# Designing a minibinder against a bacterial isochorismatase hydrolase

The chosen site on this bacterial isochorismatase hydrolase posed a problem of mixed chemistry. Aromatic and aliphatic side chains lay among charged ones, many on loops, so a small helical binder had to cover greasy surface without stranding polar groups away from water.

Target sequence: MLLDRERSILLVIDVQERLAPAIHEGPAVVATIRKLLSAAAELAVPVLATEQYSKGLGHTIEPVAELLQEGAVIEKINFSAAREPLFLERARRLDRSQIVVTGTETHVCVLQTTLVLAELGFDCFLVADAVGSRAPVNRDLAVERMRARGVQIVTAEMVMFEWLGRADTAAFKKVLPLIR

Starting binder sequence: MTEEEEVEALVDEAAVERAARQFAYLLDAGNQDLSPEEREAILEEFREDVREAQREEIRRALRAR

The predicted pose of the binder on its target:
Amino acid sequence: MLLDRERSILLVIDVQERLAPAIHEGPAVVATIRKLLSAAAELAVPVLATEQYSKGLGHTIEPVAELLQEGAVIEKINFSAAREPLFLERARRLDRSQIVVTGTETHVCVLQTTLVLAELGFDCFLVADAVGSRAPVNRDLAVERMRARGVQIVTAEMVMFEWLGRADTAAFKKVLPLIR
Amino acid sequence: MTEEEEVEALVDEAAVERAARQFAYLLDAGNQDLSPEEREAILEEFREDVREAQREEIRRALRAR
């Protein structure tokens, strides 16, 4: 299925002060997440973010946090955010079936959150250029594992074009620079 | 037996320790300069926070009976 901005939630998993610096090609992953956050703001796509035990791993890094709305961050202890009652309540209240997944680490919290959300009946889209792990092999194998379980693997450019749908709007003019 | 005694008896320490091992993996990845003492202090605080989250869940389940 194609992404629909009216059915989508953008999810940003654990892009934290004490994780992000260790991510392979982390600056490129962060830059891609920032583009998606900017597009989501222009297109009114709601955003949820998670932090794994921020007492030990720090908060969401400033380049990402500055693009989040107040209250968007949900603290978690479970690797799978989908096992946190507050996260699931917030996701369900948005009444949107499509989850666009970004963040770190692809083979830990991203994988476990995405697979549980898919099992719960959400249509999950993993943004391959907006996820990362410390070791590329872990990222790559986690992507393949999610694809084998019915998760749709996309790029940020696919997400933004599918959310736009048409090249005829003021929104398109604002989002197009993010794609380039 | 009091409610709190029942809650404490239901805490799953094996699950607490499994969670701590998984978290230690993430902690070590981002915190190369932690002393052994600092690392263990963070892990023990994490274990206690996991126990308390379990206790809250257990209390909620018992009160819904």

Nothing was measured: all structures and outcomes here came from computational prediction. The 65-residue starting design could not be placed on the target with confidence. Each variant was made from, and compared with, the current lead.

## D33M/L34I

Relative to the starting design, D33M/L34I was predicted to favor complex formation strongly. The binder now had a defined position, with loop residues Met33 and Ile34 resting against target Arg18. Arginine has a hydrocarbon stem beneath its charged tip, which may have suited these nonpolar side chains, though neither replacement could be credited alone. This variant became the current lead.

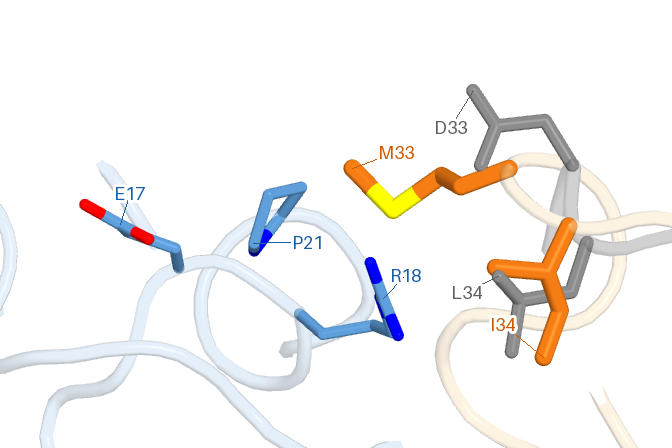
D33M/L34I near target Glu17, Arg18 and Pro21, with the old binder laid onto the new pose; old side chains are gray, new ones orange and target residues blue. In every panel, a dashed line is a polar contact in that particular model; the discussion ignores those that don't recur across predictions.

## Q22R/L26M

Once Q22R/L26M was introduced, the modelled interaction weakened sharply. In the lead's second helix, Gln22 lay against target Phe79, and Leu26 against target Gln52, Leu57 and Phe79. The variant had no reliable placement. Either the added charge or the loss of leucine's branched shape could have upset this largely nonpolar patch.

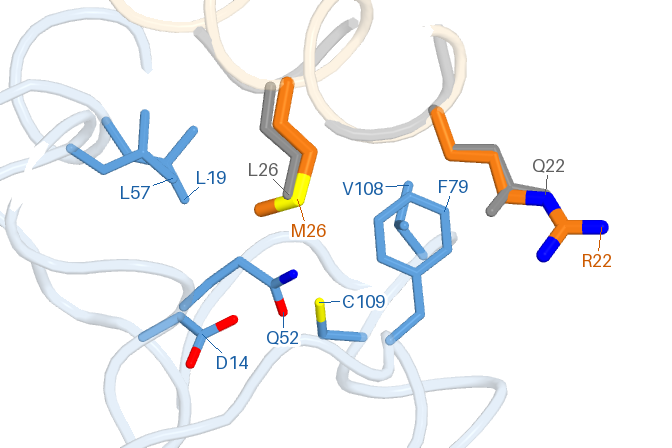
Q22R/L26M with nearby target residues, including Gln52, Leu57 and Phe79.

## F46Q

For F46Q, the prediction was that binding went down. Phe46, in the binder's third helix, had touched target Tyr53 and Ile77. Glutamine kept the Tyr53 contact and a hydrogen bond to it involving the backbone, but lost Ile77, while binder Ala29 lost target Leu19. A polar amide was probably a poor substitute for a ring spanning two hydrophobic neighbors.

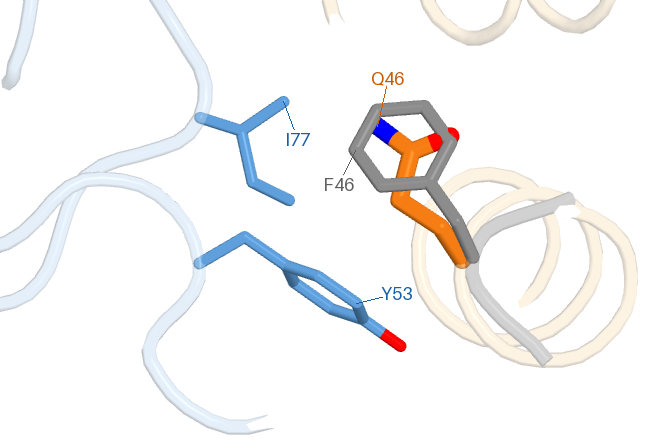
F46Q beside target Tyr53 and Ile77.

## E45K

Against the current lead, E45K seemed to disfavor the predicted complex strongly. Glu45, also in the third helix, had formed a salt bridge with target Lys55 and a backbone hydrogen bond to target Tyr53. With lysine there, no trustworthy binding position emerged. The charge reversal likely turned attraction to Lys55 into repulsion.

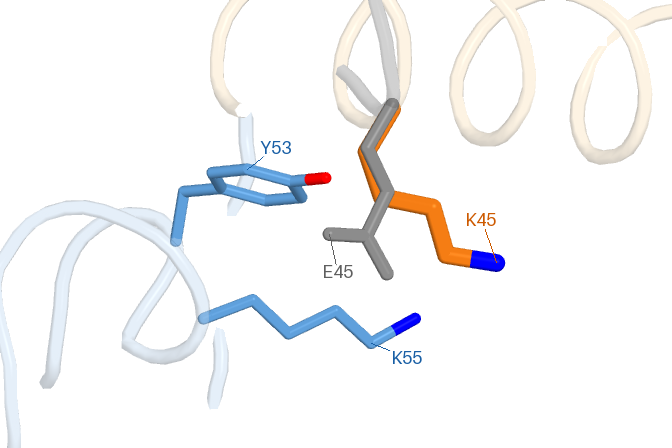
E45K beside target Tyr53 and Lys55.

## D49E

With D49E in place, the computed interaction weakened. Asp49, a helical turn beyond binder Glu45, had lain against target Tyr53, hydrogen-bonded to it and paired with target Lys55. Glutamate kept the packing and the salt bridge, but its hydrogen bond to Tyr53 disappeared, as did that of Glu45. Charge alone was apparently not enough: the extra methylene probably misplaced the carboxylate.

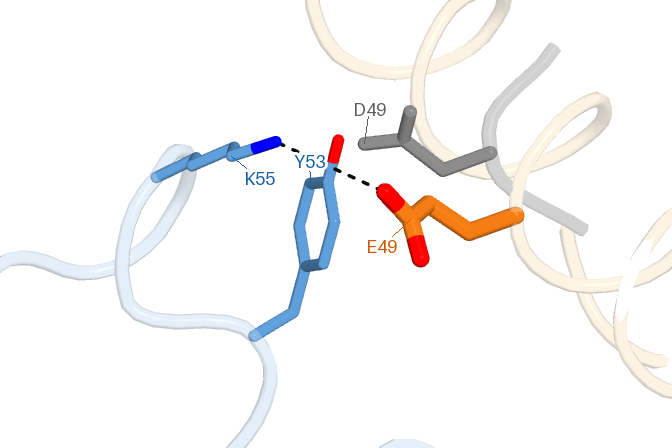
D49E beside target Tyr53 and Lys55.

## E45D/D49S

The call for E45D/D49S was that predicted binding fell. Binder Asp45 retained the backbone hydrogen bond to target Tyr53, but Ser49 only grazed target Tyr53 and Ile77, and both salt bridges to Lys55 vanished. Farther away, binder Ala29 left target Leu19, while Met33 and Ile34 left target Arg18 and Asn31 met it instead. Shortening both side chains may have let the whole binder shift.

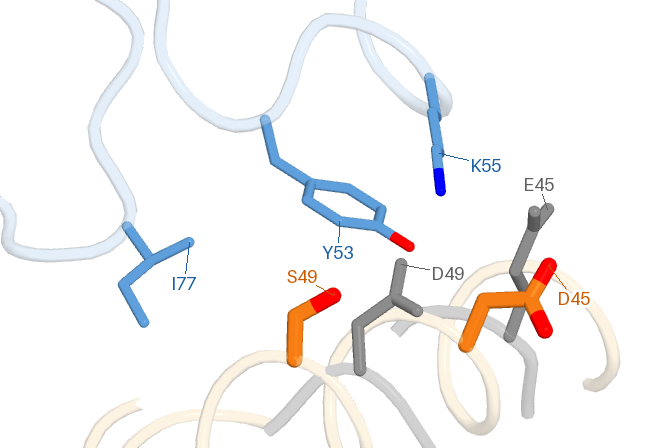
E45D/D49S near target Tyr53, Lys55 and Ile77.

## Q22V/E45F/D49Y

Compared with the current lead, Q22V/E45F/D49Y was predicted to disfavor complex formation heavily. Valine replaced the glutamine beside target Phe79, and aromatic rings replaced both acidic partners of target Lys55. The binder could no longer be positioned reliably. Leaving the lysine without a countercharge was a plausible cause, but the three effects could not be separated.

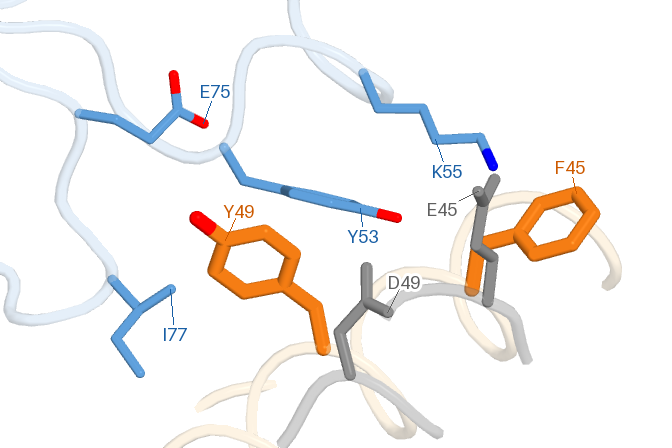
E45F and D49Y near target Tyr53, Lys55, Glu75 and Ile77.

## E45N/F46I

Once E45N/F46I was made, the predicted interaction became much weaker, and the placement uncertain. Asparagine lacked the charge that binder Glu45 had offered target Lys55, and isoleucine lacked the ring that Phe46 had laid against target Tyr53 and Ile77. Either loss could have contributed.

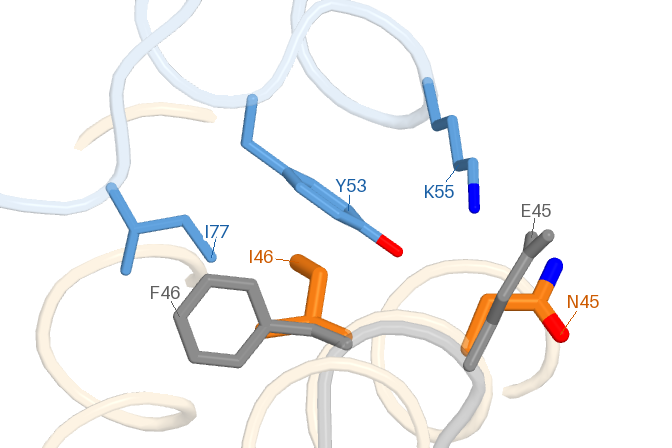
E45N/F46I near target Tyr53, Lys55 and Ile77.

## F23I

For F23I, modelled binding was far down. Phe23, in the binder's second helix, had reached target Gln52, Tyr53, Gly56 and Leu57; isoleucine reached only Gln52 and Tyr53. Binder Ala29 also lost target Leu19, and Glu45 lost its hydrogen bond to Tyr53. Isoleucine is hydrophobic too, so the breadth and flatness of the ring probably mattered.

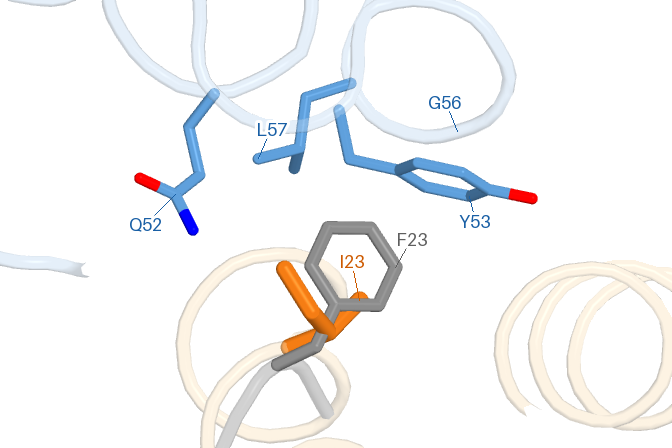
F23I among target Gln52, Tyr53, Gly56 and Leu57.

## G30A

Relative to the current lead, G30A seemed to favor the modelled complex. Gly30, in the binder's second helix, had shared a backbone-to-backbone hydrogen bond with target Arg18; alanine instead nestled against that residue. Its methyl group may have supplied useful nonpolar contact, and alanine generally stabilizes helices better than glycine. The replacement was carried forward into a new lead.

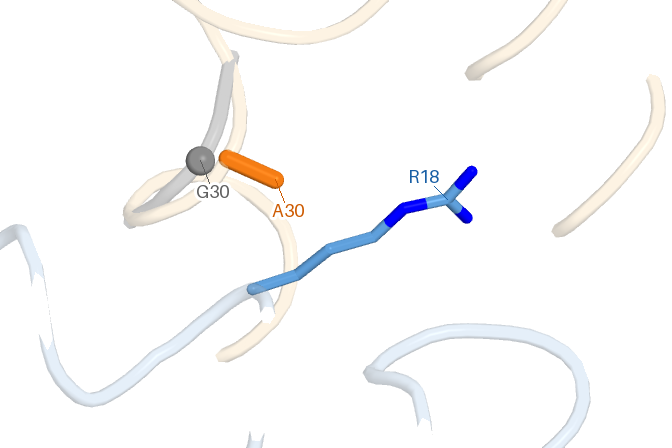
G30A beside target Arg18.

## Q22I/L26K/A30W

After Q22I/L26K/A30W was introduced, the computed interaction weakened greatly, leaving no dependable pose. The binder had exchanged its glutamine beside target Phe79, placed a charge where Leu26 met target Leu57 and Phe79, and put a bulky indole where a methyl met target Arg18. Charge burial and crowding were both plausible, though neither was tested alone.

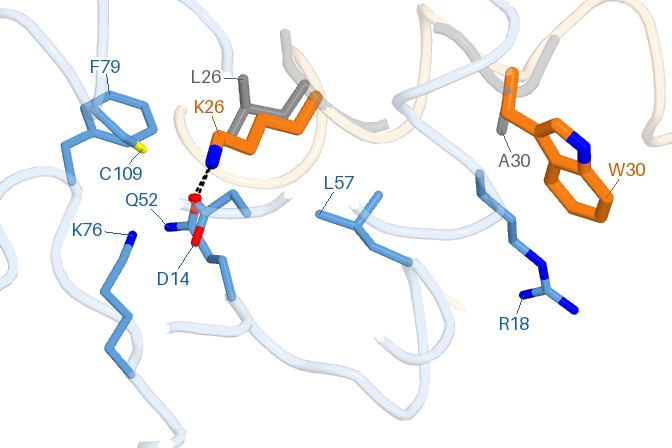
L26K and A30W with nearby target residues, including Arg18, Gln52, Leu57 and Phe79.

## D12S

The call for D12S was that predicted binding stayed about flat. Neither aspartate nor serine at this binder loop position made lasting contact with the target, which probably explained the indifference. The lead kept Asp12.

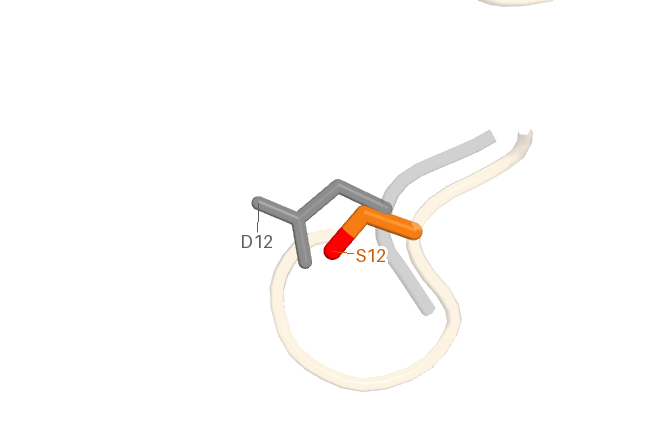
D12S, with no target residue close enough to be drawn.

## A29G

Against the current lead, A29G was predicted to disfavor complex formation strongly. Ala29, in the binder's second helix, had fitted against target Leu19 and Arg134. Glycine merely brushed target Arg18, Ala22 and Arg134, and binder Glu38 lost a salt bridge to Arg18. Removing the methyl likely left a gap and loosened the helix.

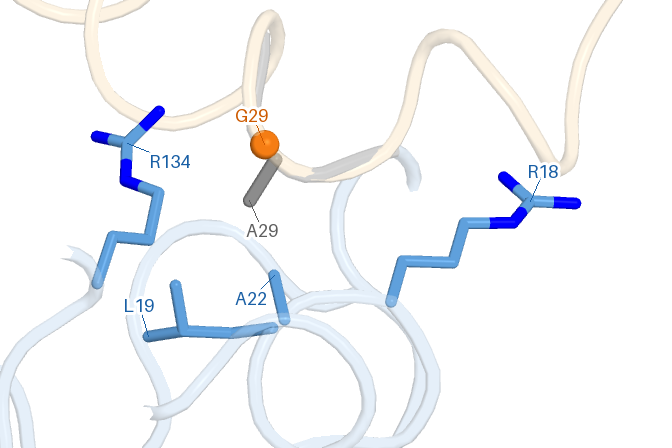
A29G among target Arg18, Leu19, Ala22 and Arg134.

## F23L/I34E

With F23L/I34E introduced, the modelled interaction weakened severely. Binder Leu23 kept target Tyr53 and Leu57 but lost Gln52 and Gly56, and Glu34 made no steady contact where isoleucine had met target Arg18. Binder Leu27 gained target Leu57 and Gln32 gained Arg18, but Tyr25 lost its hold on target His107 and Arg134. The result echoed F23I, although either replacement could have been responsible.

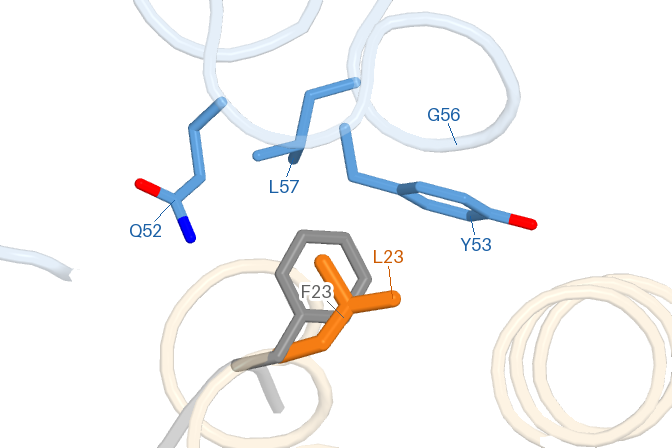
F23L among target Gln52, Tyr53, Gly56 and Leu57.

## Y25H

For Y25H, the prediction had binding steeply down, with no credible placement. Tyr25, in the binder's second helix, had hydrogen-bonded to target His107 and lain along target Arg134, to which it also made a backbone hydrogen bond. Histidine, shorter and lacking the hydroxyl, probably could not span the same partners.

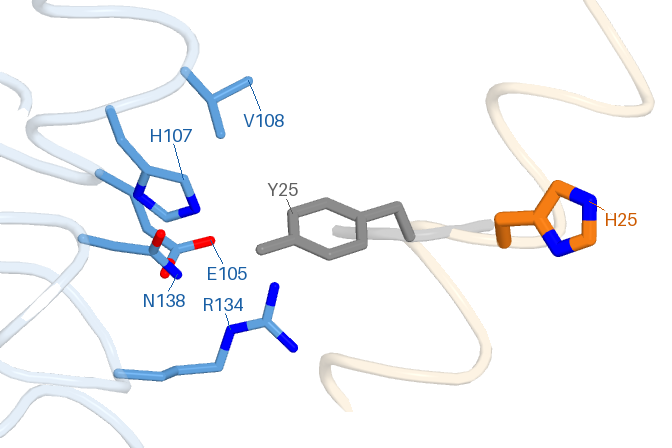
Y25H near target Glu105, His107, Val108, Arg134 and Asn138.

## R18N/Q32N/A53L

Compared with the current lead, R18N/Q32N/A53L seemed to favor the predicted complex. Binder positions 18, in the second helix, and 32, in a loop, had no persistent target contact before or after. In the third helix, binder Leu53 reached target Ile77, which alanine had not. This hydrophobic contact was the likeliest explanation, but no variant isolated it. All three replacements were kept.

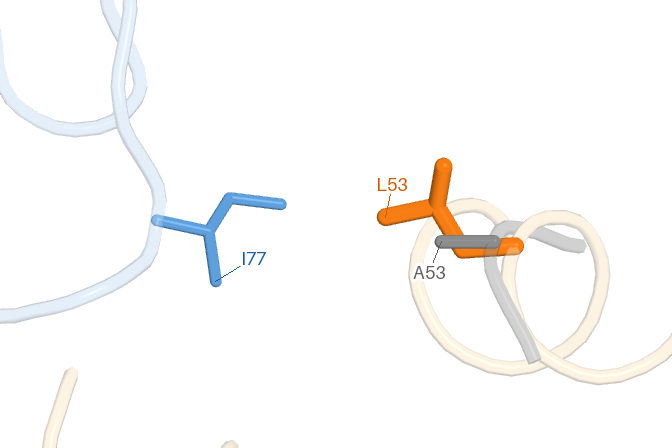
A53L beside target Ile77.

## The final design

The best design carried R18N/G30A/Q32N/D33M/L34I/A53L. It had a confidently modelled interface and was predicted to bind far better than the start.

Final binder sequence: MTEEEEVEALVDEAAVENAARQFAYLLDAANNMISPEEREAILEEFREDVRELQREEIRRALRAR

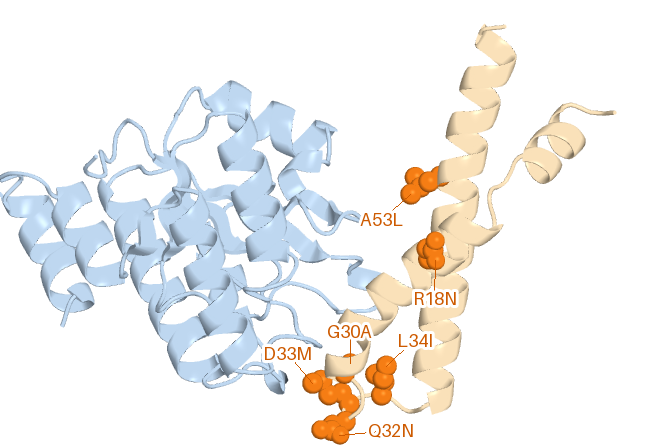
The whole final complex, with the target pale blue, the binder pale orange and side chains differing from the start as orange spheres.

## What this target wants from a binder

In the binder's second helix, the predictions favored a broad ring, Phe23, over target Gln52, Tyr53, Gly56 and Leu57, and Tyr25 reaching target His107 and Arg134. Alanine beat glycine at binder positions 29 and 30, beside target Leu19 and Arg18. Gln22 and Leu26 covered target Phe79, though they were only ever changed together with other residues. In the following loop, nonpolar Met33 and Ile34 were favored as a pair against target Arg18, with Met33 also touching Pro21.

In the third helix, the predictions favored Glu45 and Asp49 paired with target Lys55, and Phe46 against target Tyr53 and Ile77. Binder Leu53 added contact with Ile77, and Ile42 lay over target Gly56.

The predictions argued against shrinking the aromatic side chains, putting glycine at binder position 29, removing or reversing the charges facing target Lys55, and lengthening Asp49. Even chemically conservative replacements were costly when they altered reach or shape.